Engineer: This site on the ACT domain-containing protein of Acuticoccus sediminis poses a problem of mixed chemistry. Leucines and a methionine lie beside arginines, acidic side chains and exposed backbone, so a binder has to cover greasy surface while satisfying the polar groups around it. Our binder is a nanobody, and both chains are numbered sequentially, with no antibody scheme.

The target sequence is: MNIIRFLSQDPTDDVMKVLGCLRRMNFALHDLTVTPGGGGRFRVRLEYEPDGILSADTFVARVATFHGIESVAASVVGSEEATLVAAPACGMAATARGAARGG

The starting nanobody is: QVQLVETGGGLVQAGGSLRLSCVASGGTLDDYNVGWFRQAPGKERDFVAGIGADDGSTYYQDSVKGRFTISRDNAKNTVYLQMNSLKPEDTAVYYCKARKVGPDLFIRGPIVWGRGTLVTVSS

Modelled complex:
């Protein structure tokens, strides 16, 4: 199971772009979380599984090119969970959620 | 159900070129992501190149960038791997792998592998 995290000031538009990219690459969505991060930004967390042809690194690199998407971080669920970008100092912490490995 | 057959493998001298073909039957490759993988003796199967179904975006392992080109011809139901400037370390069995685009964001379609074609690059 793969995780991508990022910050967004316009999460509706940015999540739609990211989901569109996920769909075009035939990656499977497992979970999507959007939470306020302070300073007019939202923390977005997406759990997904690659298609076994195209790589997760390719997807992450593509998302990092999207206008308005900031602080892109990637990790794998079930190993370290906490390799992701920390939340802003206002008390909203970015934390990895534990999950079973994808299939 | 789609079936894949690789052709075009063979013996070639270093610096030479080969073009591999991955031909599909029993269905179309139009809605499949397709990749080439290779396995050298005693090694694990490694990604070489991939091509997306939607926009035709291509992806390459660093060691083959600039030398190999993946392409898709949907009219011929075929994906190609043009291999130029071949090196002895490119010697491997080359496999075509495809995965059908799923019906939605939650489900991916089935995976199909070809039988492989041997490429030998002599010095």
């Amino acid at each position: 199971m793969n995780i991508i995290r990022f910050l967004s000031q316009d999460p509706t538009d940015d999540v739609m772009k990211v989901l569109g990219c996920l769909r075009r690459m035939n990656f499977a969505l497992h979970d999507l979380t959007v939470t306020p991060g302070g300073g007019g930004r939202f923390r977005v967390r997406l759990e997904y599984e690659p298609d076994g042809i195209l790589s997760a690194d390719t997807f992450v690199a593509r998302v990092a090119t999207f206008h308005g998407i900031e602080s892109v971080a990637a990790s794998v669920v079930g190993s370290e969970e906490a390799t992701l970008v920390a939340a802003p100092a206002c008390g909203m912490a970015a934390t990895a959620r534990g999950a079973a490995r994808g299939g | 159900q789609v079936q894949l057959v690789e052709t075009g493998g063979g013996l070639v001298q270093a610096g030479g070129s080969l073009r591999l073909s991955c031909v599909a039957s029993g269905g179309t490759l139009d809605d499949y992501n397709v990749g080439w993988f290779r396995q050298a003796p005693g090694k694990e199967r490694d990604f070489v190149a991939g091509i997306g179904a939607d926009d035709g975006s291509t992806y390459y392992q660093d060691s083959v960038k600039g030398r190999f080109t993946i392409s898709r011809d949907n009219a011929k139901n075929t994906v190609y791997l043009q291999m130029n400037s071949l090196k002895p370390e490119d010697t491997a069995v080359y496999y075509c792998k495809a995965r059908k685009v799923g019906p939605d964001l939650f489900i991916r379609g089935p995976i199909v592998w070809g039988r492989g074609t041997l490429v030998t690059v002599s010095s």

Analyst: All the structures and binding effects we discuss come from prediction rather than measurement. At the start, CDR3 makes most of the contacts. Its Leu105 rests on target Leu22 and Arg23, its Arg108 forms a salt bridge with target Glu49, and its backbone hydrogen-bonds to target Arg23 and Asn26. Binder Asn33, Lys97 and Arg99 hold the target loop from Asp51 to Leu54.

Engineer: What comes of mutating aspartate 54 to serine in CDR2 and valine 101 to isoleucine in CDR3?

Analyst: Computed binding goes up, and this variant becomes the incumbent, the design on which further mutations are made. Ser54 still lies against target Arg24 and adds a hydrogen bond to its backbone. Ile101 covers target Asn26, as valine does. The new bond is a plausible cause, though the two mutations arrive together.

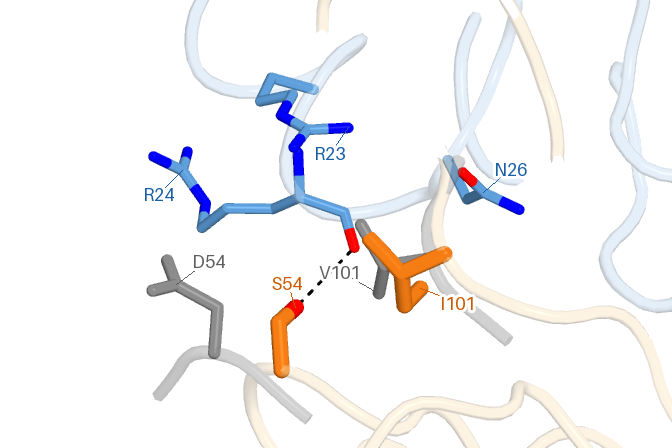
Aspartate 54 to serine and valine 101 to isoleucine, with old side chains gray, new ones orange, and target Arg23, Arg24 and Asn26 blue. Only one of the repeated predictions is pictured each time, with dashes for its possible hydrogen bonds; the discussion ignores those that don't recur across predictions.

Engineer: How about tyrosine 59 to tryptophan in CDR2, with glycine 102 to asparagine in CDR3?

Analyst: The pair is predicted to weaken binding greatly. In the incumbent, Tyr59 touches target Leu54 and Thr58 and hydrogen-bonds to Arg62, while the binder's Gly102 backbone bonds to target Arg23 and Asn26. The variant has no reliable placement. Glycine may allow a loop shape that other residues resist.

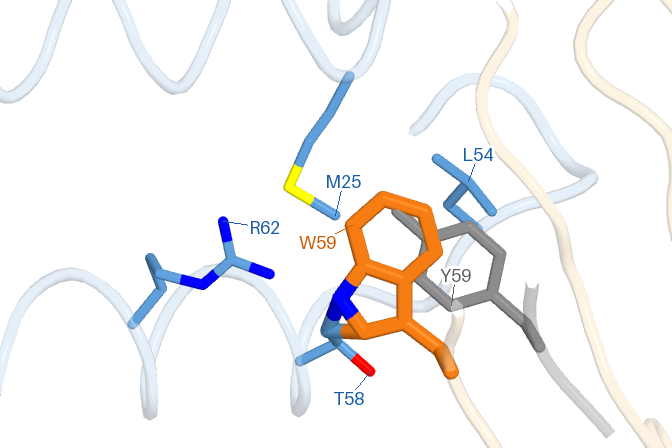
Tyrosine 59 to tryptophan, near target Met25, Leu54, Thr58 and Arg62.

Engineer: And glycine 35 to lysine in CDR1, plus isoleucine 51 to tyrosine in CDR2?

Analyst: Computed binding goes down sharply. The original residues only graze target Ile53 and Leu54, respectively, and the model cannot dock the variant with confidence. With so little direct contact to lose, crowding within the nanobody is one possibility.

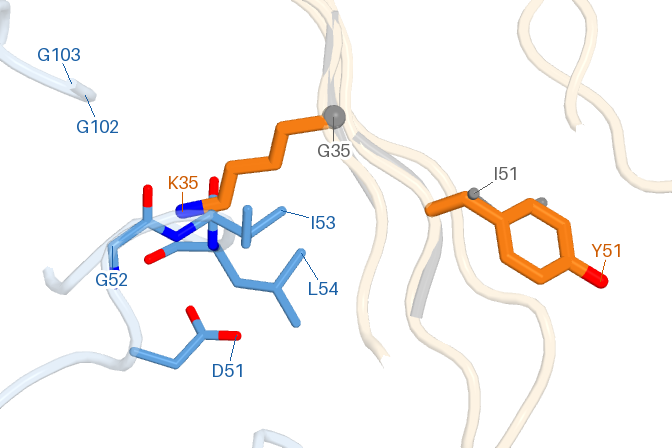
Glycine 35 to lysine and isoleucine 51 to tyrosine, overlaid on the incumbent's pose beside target Asp51 through Leu54.

Engineer: What does serine 54 to arginine do, alongside isoleucine 101 to threonine?

Analyst: The modelled interface deteriorates. Arg54 bonds to the backbone of target Arg23 instead of Arg24, and brings its positive charge close to that of Arg23, which may cause repulsion. Thr101 still meets target Asn26, but binder Arg108 stops packing against target Pro50.

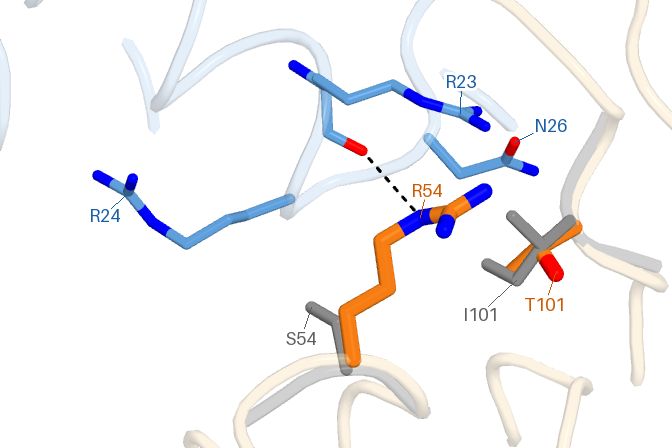
Serine 54 to arginine and isoleucine 101 to threonine, with target Arg23, Arg24 and Asn26.

Engineer: Within CDR3, what about leucine 105 to valine and phenylalanine 106 to leucine?

Analyst: That variant is far less likely to bind, by the model. Leu105 reaches target Leu22 and Arg23 and pairs backbone to backbone with Leu29, whereas Val105 sits on target Phe27 and Ala28. Leu106 loses phenylalanine's hold on target Leu29, and binder Asp104 and Arg108 shed contacts too. The smaller side chains seem unable to keep the loop seated.

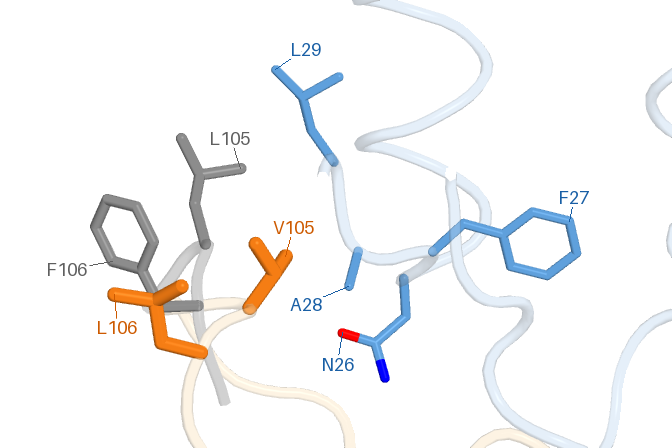
Leucine 105 to valine and phenylalanine 106 to leucine, with the old binder overlaid on the new pose near target Asn26 through Leu29.

Engineer: Take asparagine 33 to phenylalanine in CDR1, with arginine 108 to asparagine in CDR3.

Analyst: Together they are predicted to diminish binding severely, and no dependable complex emerges. Asn33 hydrogen-bonds to target Asp51 and the Met25 backbone, which a phenyl ring cannot do. At binder position 108, a short, neutral asparagine cannot reproduce the salt bridge to target Glu49. Either loss could matter.

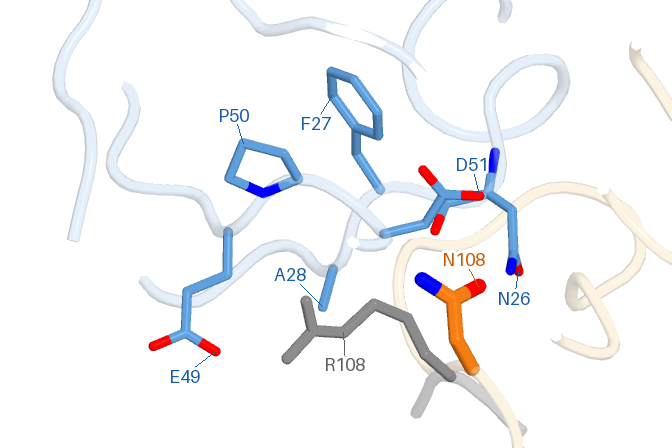
Arginine 108 to asparagine, overlaid on the incumbent's pose near target Asn26, Ala28, Glu49, Pro50 and Asp51.

Engineer: What follows from glycine 50 to isoleucine in CDR2 and aspartate 104 to tyrosine in CDR3?

Analyst: Computed binding goes down a long way. Gly50 brushes target Leu54, and Asp104 bonds to target Arg23 through its own backbone, which tyrosine could in principle also do. The variant's position is uncertain, and these contacts do not explain the drop.

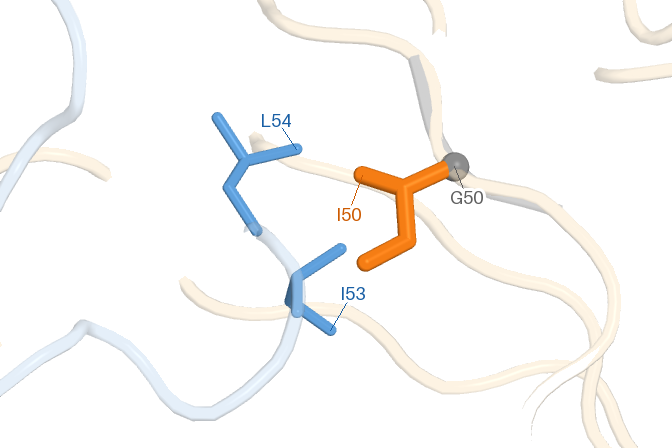
Glycine 50 to isoleucine, overlaid on the incumbent's pose beside target Ile53 and Leu54.

Engineer: And glycine 102 to serine together with leucine 105 to isoleucine?

Analyst: The modelled interface deteriorates badly. Ser102 keeps the backbone bond to target Asn26 but loses the one to Arg23. Binder Asp104 also lets go of that arginine, and Arg108 packs less widely. Ile105 retains the backbone pairing with target Leu29 and touches Arg23 and Leu29, but misses Leu22. A distorted loop around binder position 102 would fit, since both replacements of this glycine accompany large losses.

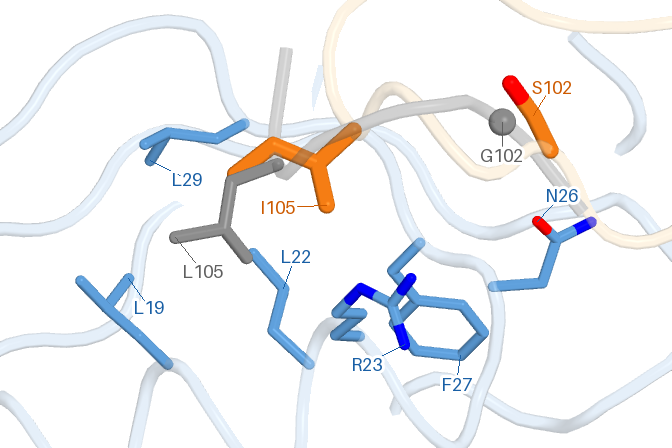
Glycine 102 to serine and leucine 105 to isoleucine, near target Leu22, Arg23, Asn26 and Leu29.

Engineer: How does asparagine 33 to arginine fare with lysine 97 to threonine, at the base of CDR3?

Analyst: By the model, this nanobody is much less likely to bind, and it finds no convincing pose. Lys97 lies along target Ile53 and bonds to the target's Gly52 backbone, probably beyond threonine's reach. Arginine may also be too long for Asn33's place between target Met25 and Asp51.

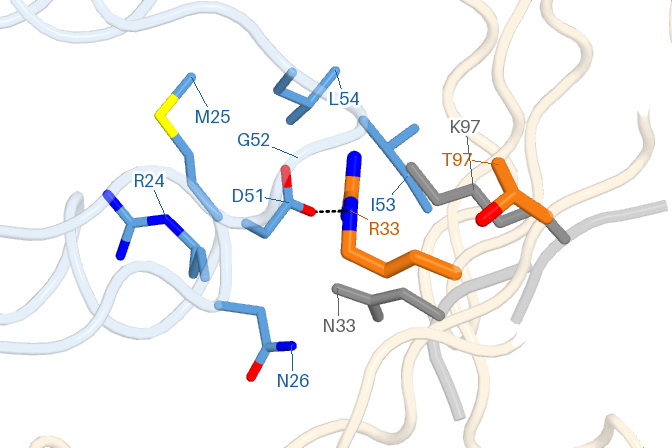
Asparagine 33 to arginine and lysine 97 to threonine, near target Met25, Asp51, Gly52 and Ile53.

Engineer: What about aspartate 55 to phenylalanine in CDR2, with isoleucine 101 to asparagine?

Analyst: They are predicted to weaken binding. The incumbent's Asp55 forms a salt bridge with target Arg62, whereas Phe55 leans on target Arg24. Binder Ser54 and Ser57 lose their hydrogen bonds to those arginines, while Asn101 stays on target Asn26. The new packing apparently fails to repay the lost polar contacts.

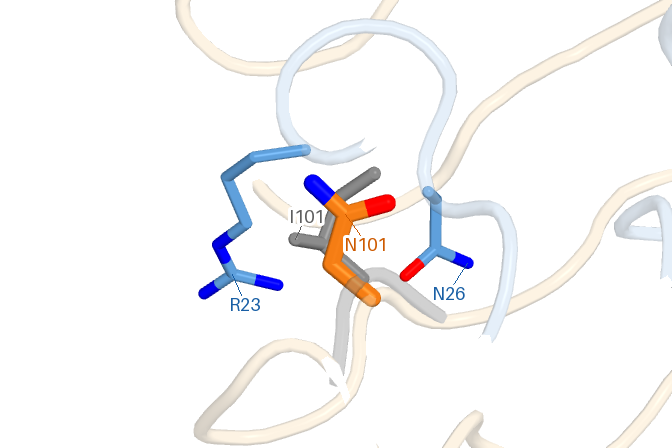
Isoleucine 101 to asparagine, beside target Arg23 and Asn26.

Engineer: Suppose tyrosine 59 to tryptophan comes with lysine 100 to histidine in CDR3.

Analyst: Computed binding goes down. Trp59 gains target Met25 but gives up Thr58 and the hydrogen bond to Arg62, so the missing hydroxyl may be a cost. His100 preserves the backbone bond to target Asn26. Because tryptophan can dock here, suspicion for the earlier, larger loss shifts toward its partner, Asn102.

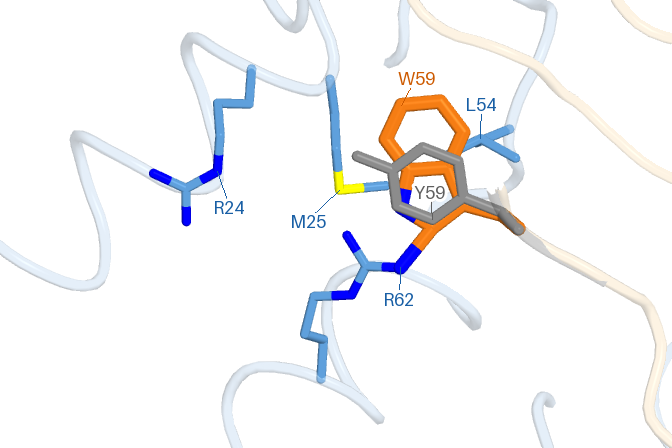
Tyrosine 59 to tryptophan, with the old binder overlaid on the new pose near target Arg24, Met25, Leu54 and Arg62.

Engineer: And asparagine 33 to arginine with lysine 100 to tyrosine?

Analyst: This combination is predicted to diminish binding greatly, leaving no trustworthy pose. Lys100 meets target Asn26 through its backbone, a bond that survives with histidine. Losing Asn33's bonds to target Met25 and Asp51 therefore looks the likelier problem, although tyrosine is not cleared.

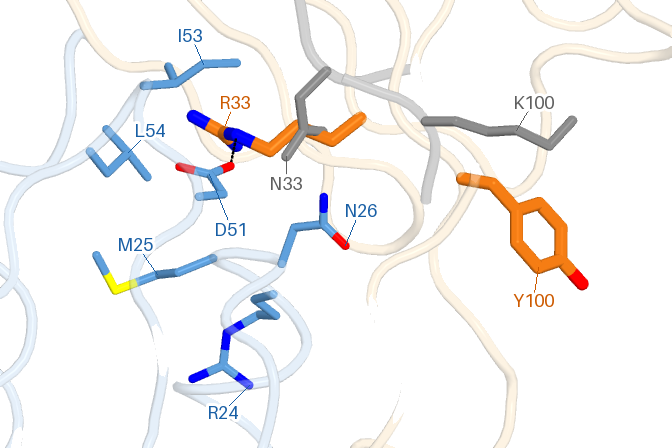
Asparagine 33 to arginine and lysine 100 to tyrosine, near target Met25, Asn26, Asp51 and Ile53.

Engineer: What happens with glycine 35 to tyrosine and aspartate 55 to tyrosine?

Analyst: Computed binding goes down steeply, and the docking is unresolved. Tyr55 lacks the charge to pair with target Arg62. Gly35 only skims target Ile53, and there may be no room for a ring in its place.

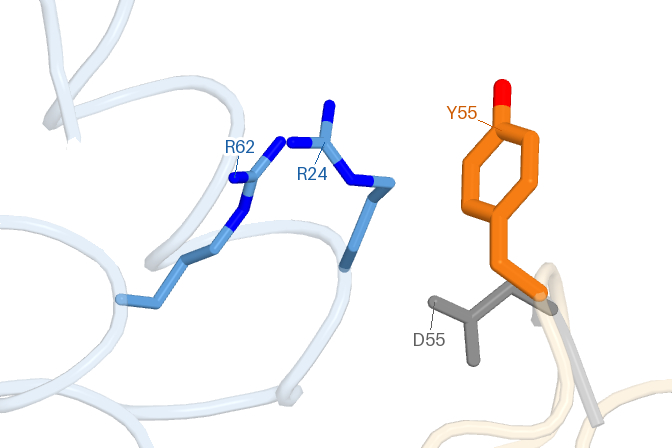
Aspartate 55 to tyrosine, with target Arg24 and Arg62.

Engineer: How about glycine 52 to proline in CDR2, plus leucine 105 to alanine?

Analyst: The modelled interface deteriorates. Pro52 packs against target Leu54, which glycine scarcely reaches, but Ala105 abandons target Leu22, Arg23 and Leu29 for Asn26 and Ala28. The nanobody shifts, gaining contacts through Phe47 and Asp55 while its Ser57 and Tyr59 lose their bonds to target Arg62. As with valine, a short residue at 105 seems a poor anchor.

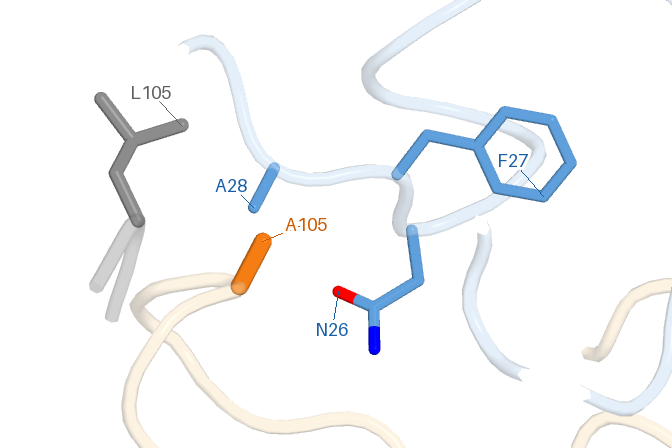
Leucine 105 to alanine, with the old binder overlaid on the new pose near target Asn26, Phe27 and Ala28.

Engineer: What do glycine 50 to arginine and arginine 108 to isoleucine give?

Analyst: A variant far less likely to bind, by the model, with no credible placement. Isoleucine can supply neither Arg108's salt bridge to target Glu49 nor its hydrogen bond to the target's Pro50 backbone. Arg50 would also put a bulky charge near the target's nonpolar Leu54, so both mutations are suspect.

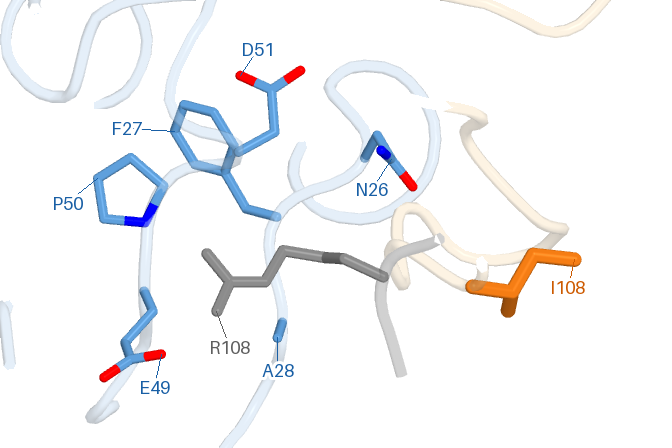
Arginine 108 to isoleucine, overlaid on the incumbent's pose near target Ala28, Glu49, Pro50 and Asp51.

Engineer: And asparagine 33 to glutamine with aspartate 104 to glutamate?

Analyst: They are predicted to weaken binding drastically, and the model settles on no firm pose. Each adds just one methylene. Asp104 holds target Arg23 by its backbone, while Asn33 uses its side chain on target Met25 and Asp51, so I infer that length matters at 33. An effect of Glu104 on the loop remains possible.

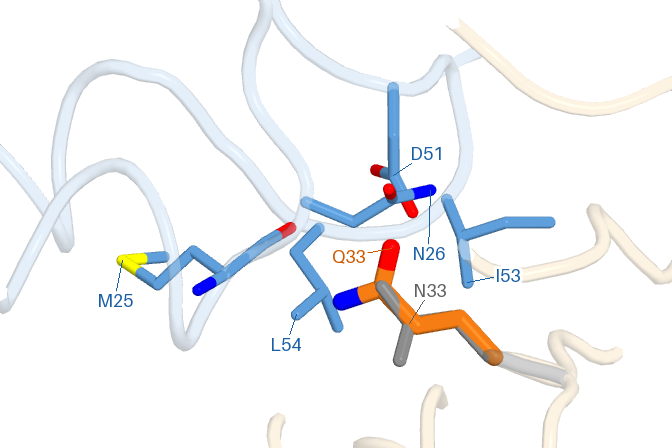
Asparagine 33 to glutamine, overlaid on the incumbent's pose near target Met25, Asp51, Ile53 and Leu54.

Engineer: What about glycine 52 to leucine with leucine 105 to isoleucine?

Analyst: Computed binding goes up sharply, making this the new incumbent. Where glycine hardly meets target Leu54, Leu52 covers both it and Met25. Ile105 keeps leucine's contacts and backbone pairing and adds packing against target Leu19 and Leu29. Framework Phe47 also reaches target Leu54, although binder Asn33, Ser57 and Arg108 give up some contact. Fuller burial of nonpolar surface is the likely reason. Ile105 also appears in the poor variant with Ser102, so context matters, and neither mutation earns the credit alone.

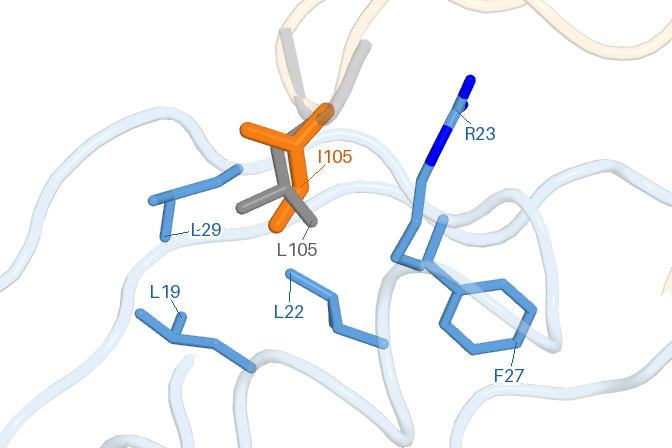
Leucine 105 to isoleucine, among target Leu19, Leu22, Arg23, Phe27 and Leu29.

Engineer: Which design is best overall?

Analyst: That one, carrying glycine 52 to leucine, aspartate 54 to serine, valine 101 to isoleucine and leucine 105 to isoleucine. Together these are predicted to strengthen binding greatly over the start, with a confidently modelled interface.

Its sequence is: QVQLVETGGGLVQAGGSLRLSCVASGGTLDDYNVGWFRQAPGKERDFVAGILASDGSTYYQDSVKGRFTISRDNAKNTVYLQMNSLKPEDTAVYYCKARKIGPDIFIRGPIVWGRGTLVTVSS

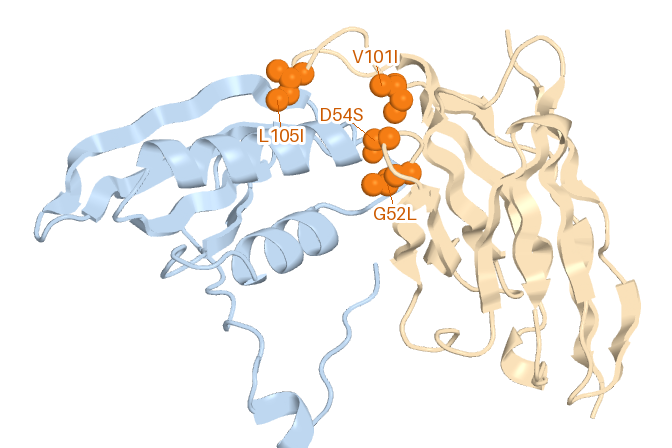
The whole final complex, with the target pale blue, the binder pale orange and the side chains that differ from the start as orange spheres.

Engineer: So what does this target want from a binder?

Analyst: The predictions favor sizeable aliphatic side chains on two nonpolar patches: isoleucine at binder position 105 against target Leu19, Leu22 and Leu29, and leucine at 52 against target Met25 and Leu54, helped by binder Phe47 and Tyr59. Around these they favor polar groups with the right reach. Binder Asn33 bridges target Met25 and Asp51, Arg108 pairs with target Glu49, and binder Ser54, Lys97 and Arg99 bond to exposed target backbone. They also favor keeping the binder's acidic Asp55, and its Gly102 where the CDR3 backbone meets target Arg23 and Asn26.

They disfavor replacing binder Asn33 or Arg108, shortening residue 105, adding bulk at Gly35 or Gly50, and placing a positive charge at 54 beside the target's arginines. Since every variant changes two residues, each preference for a single position remains an inference.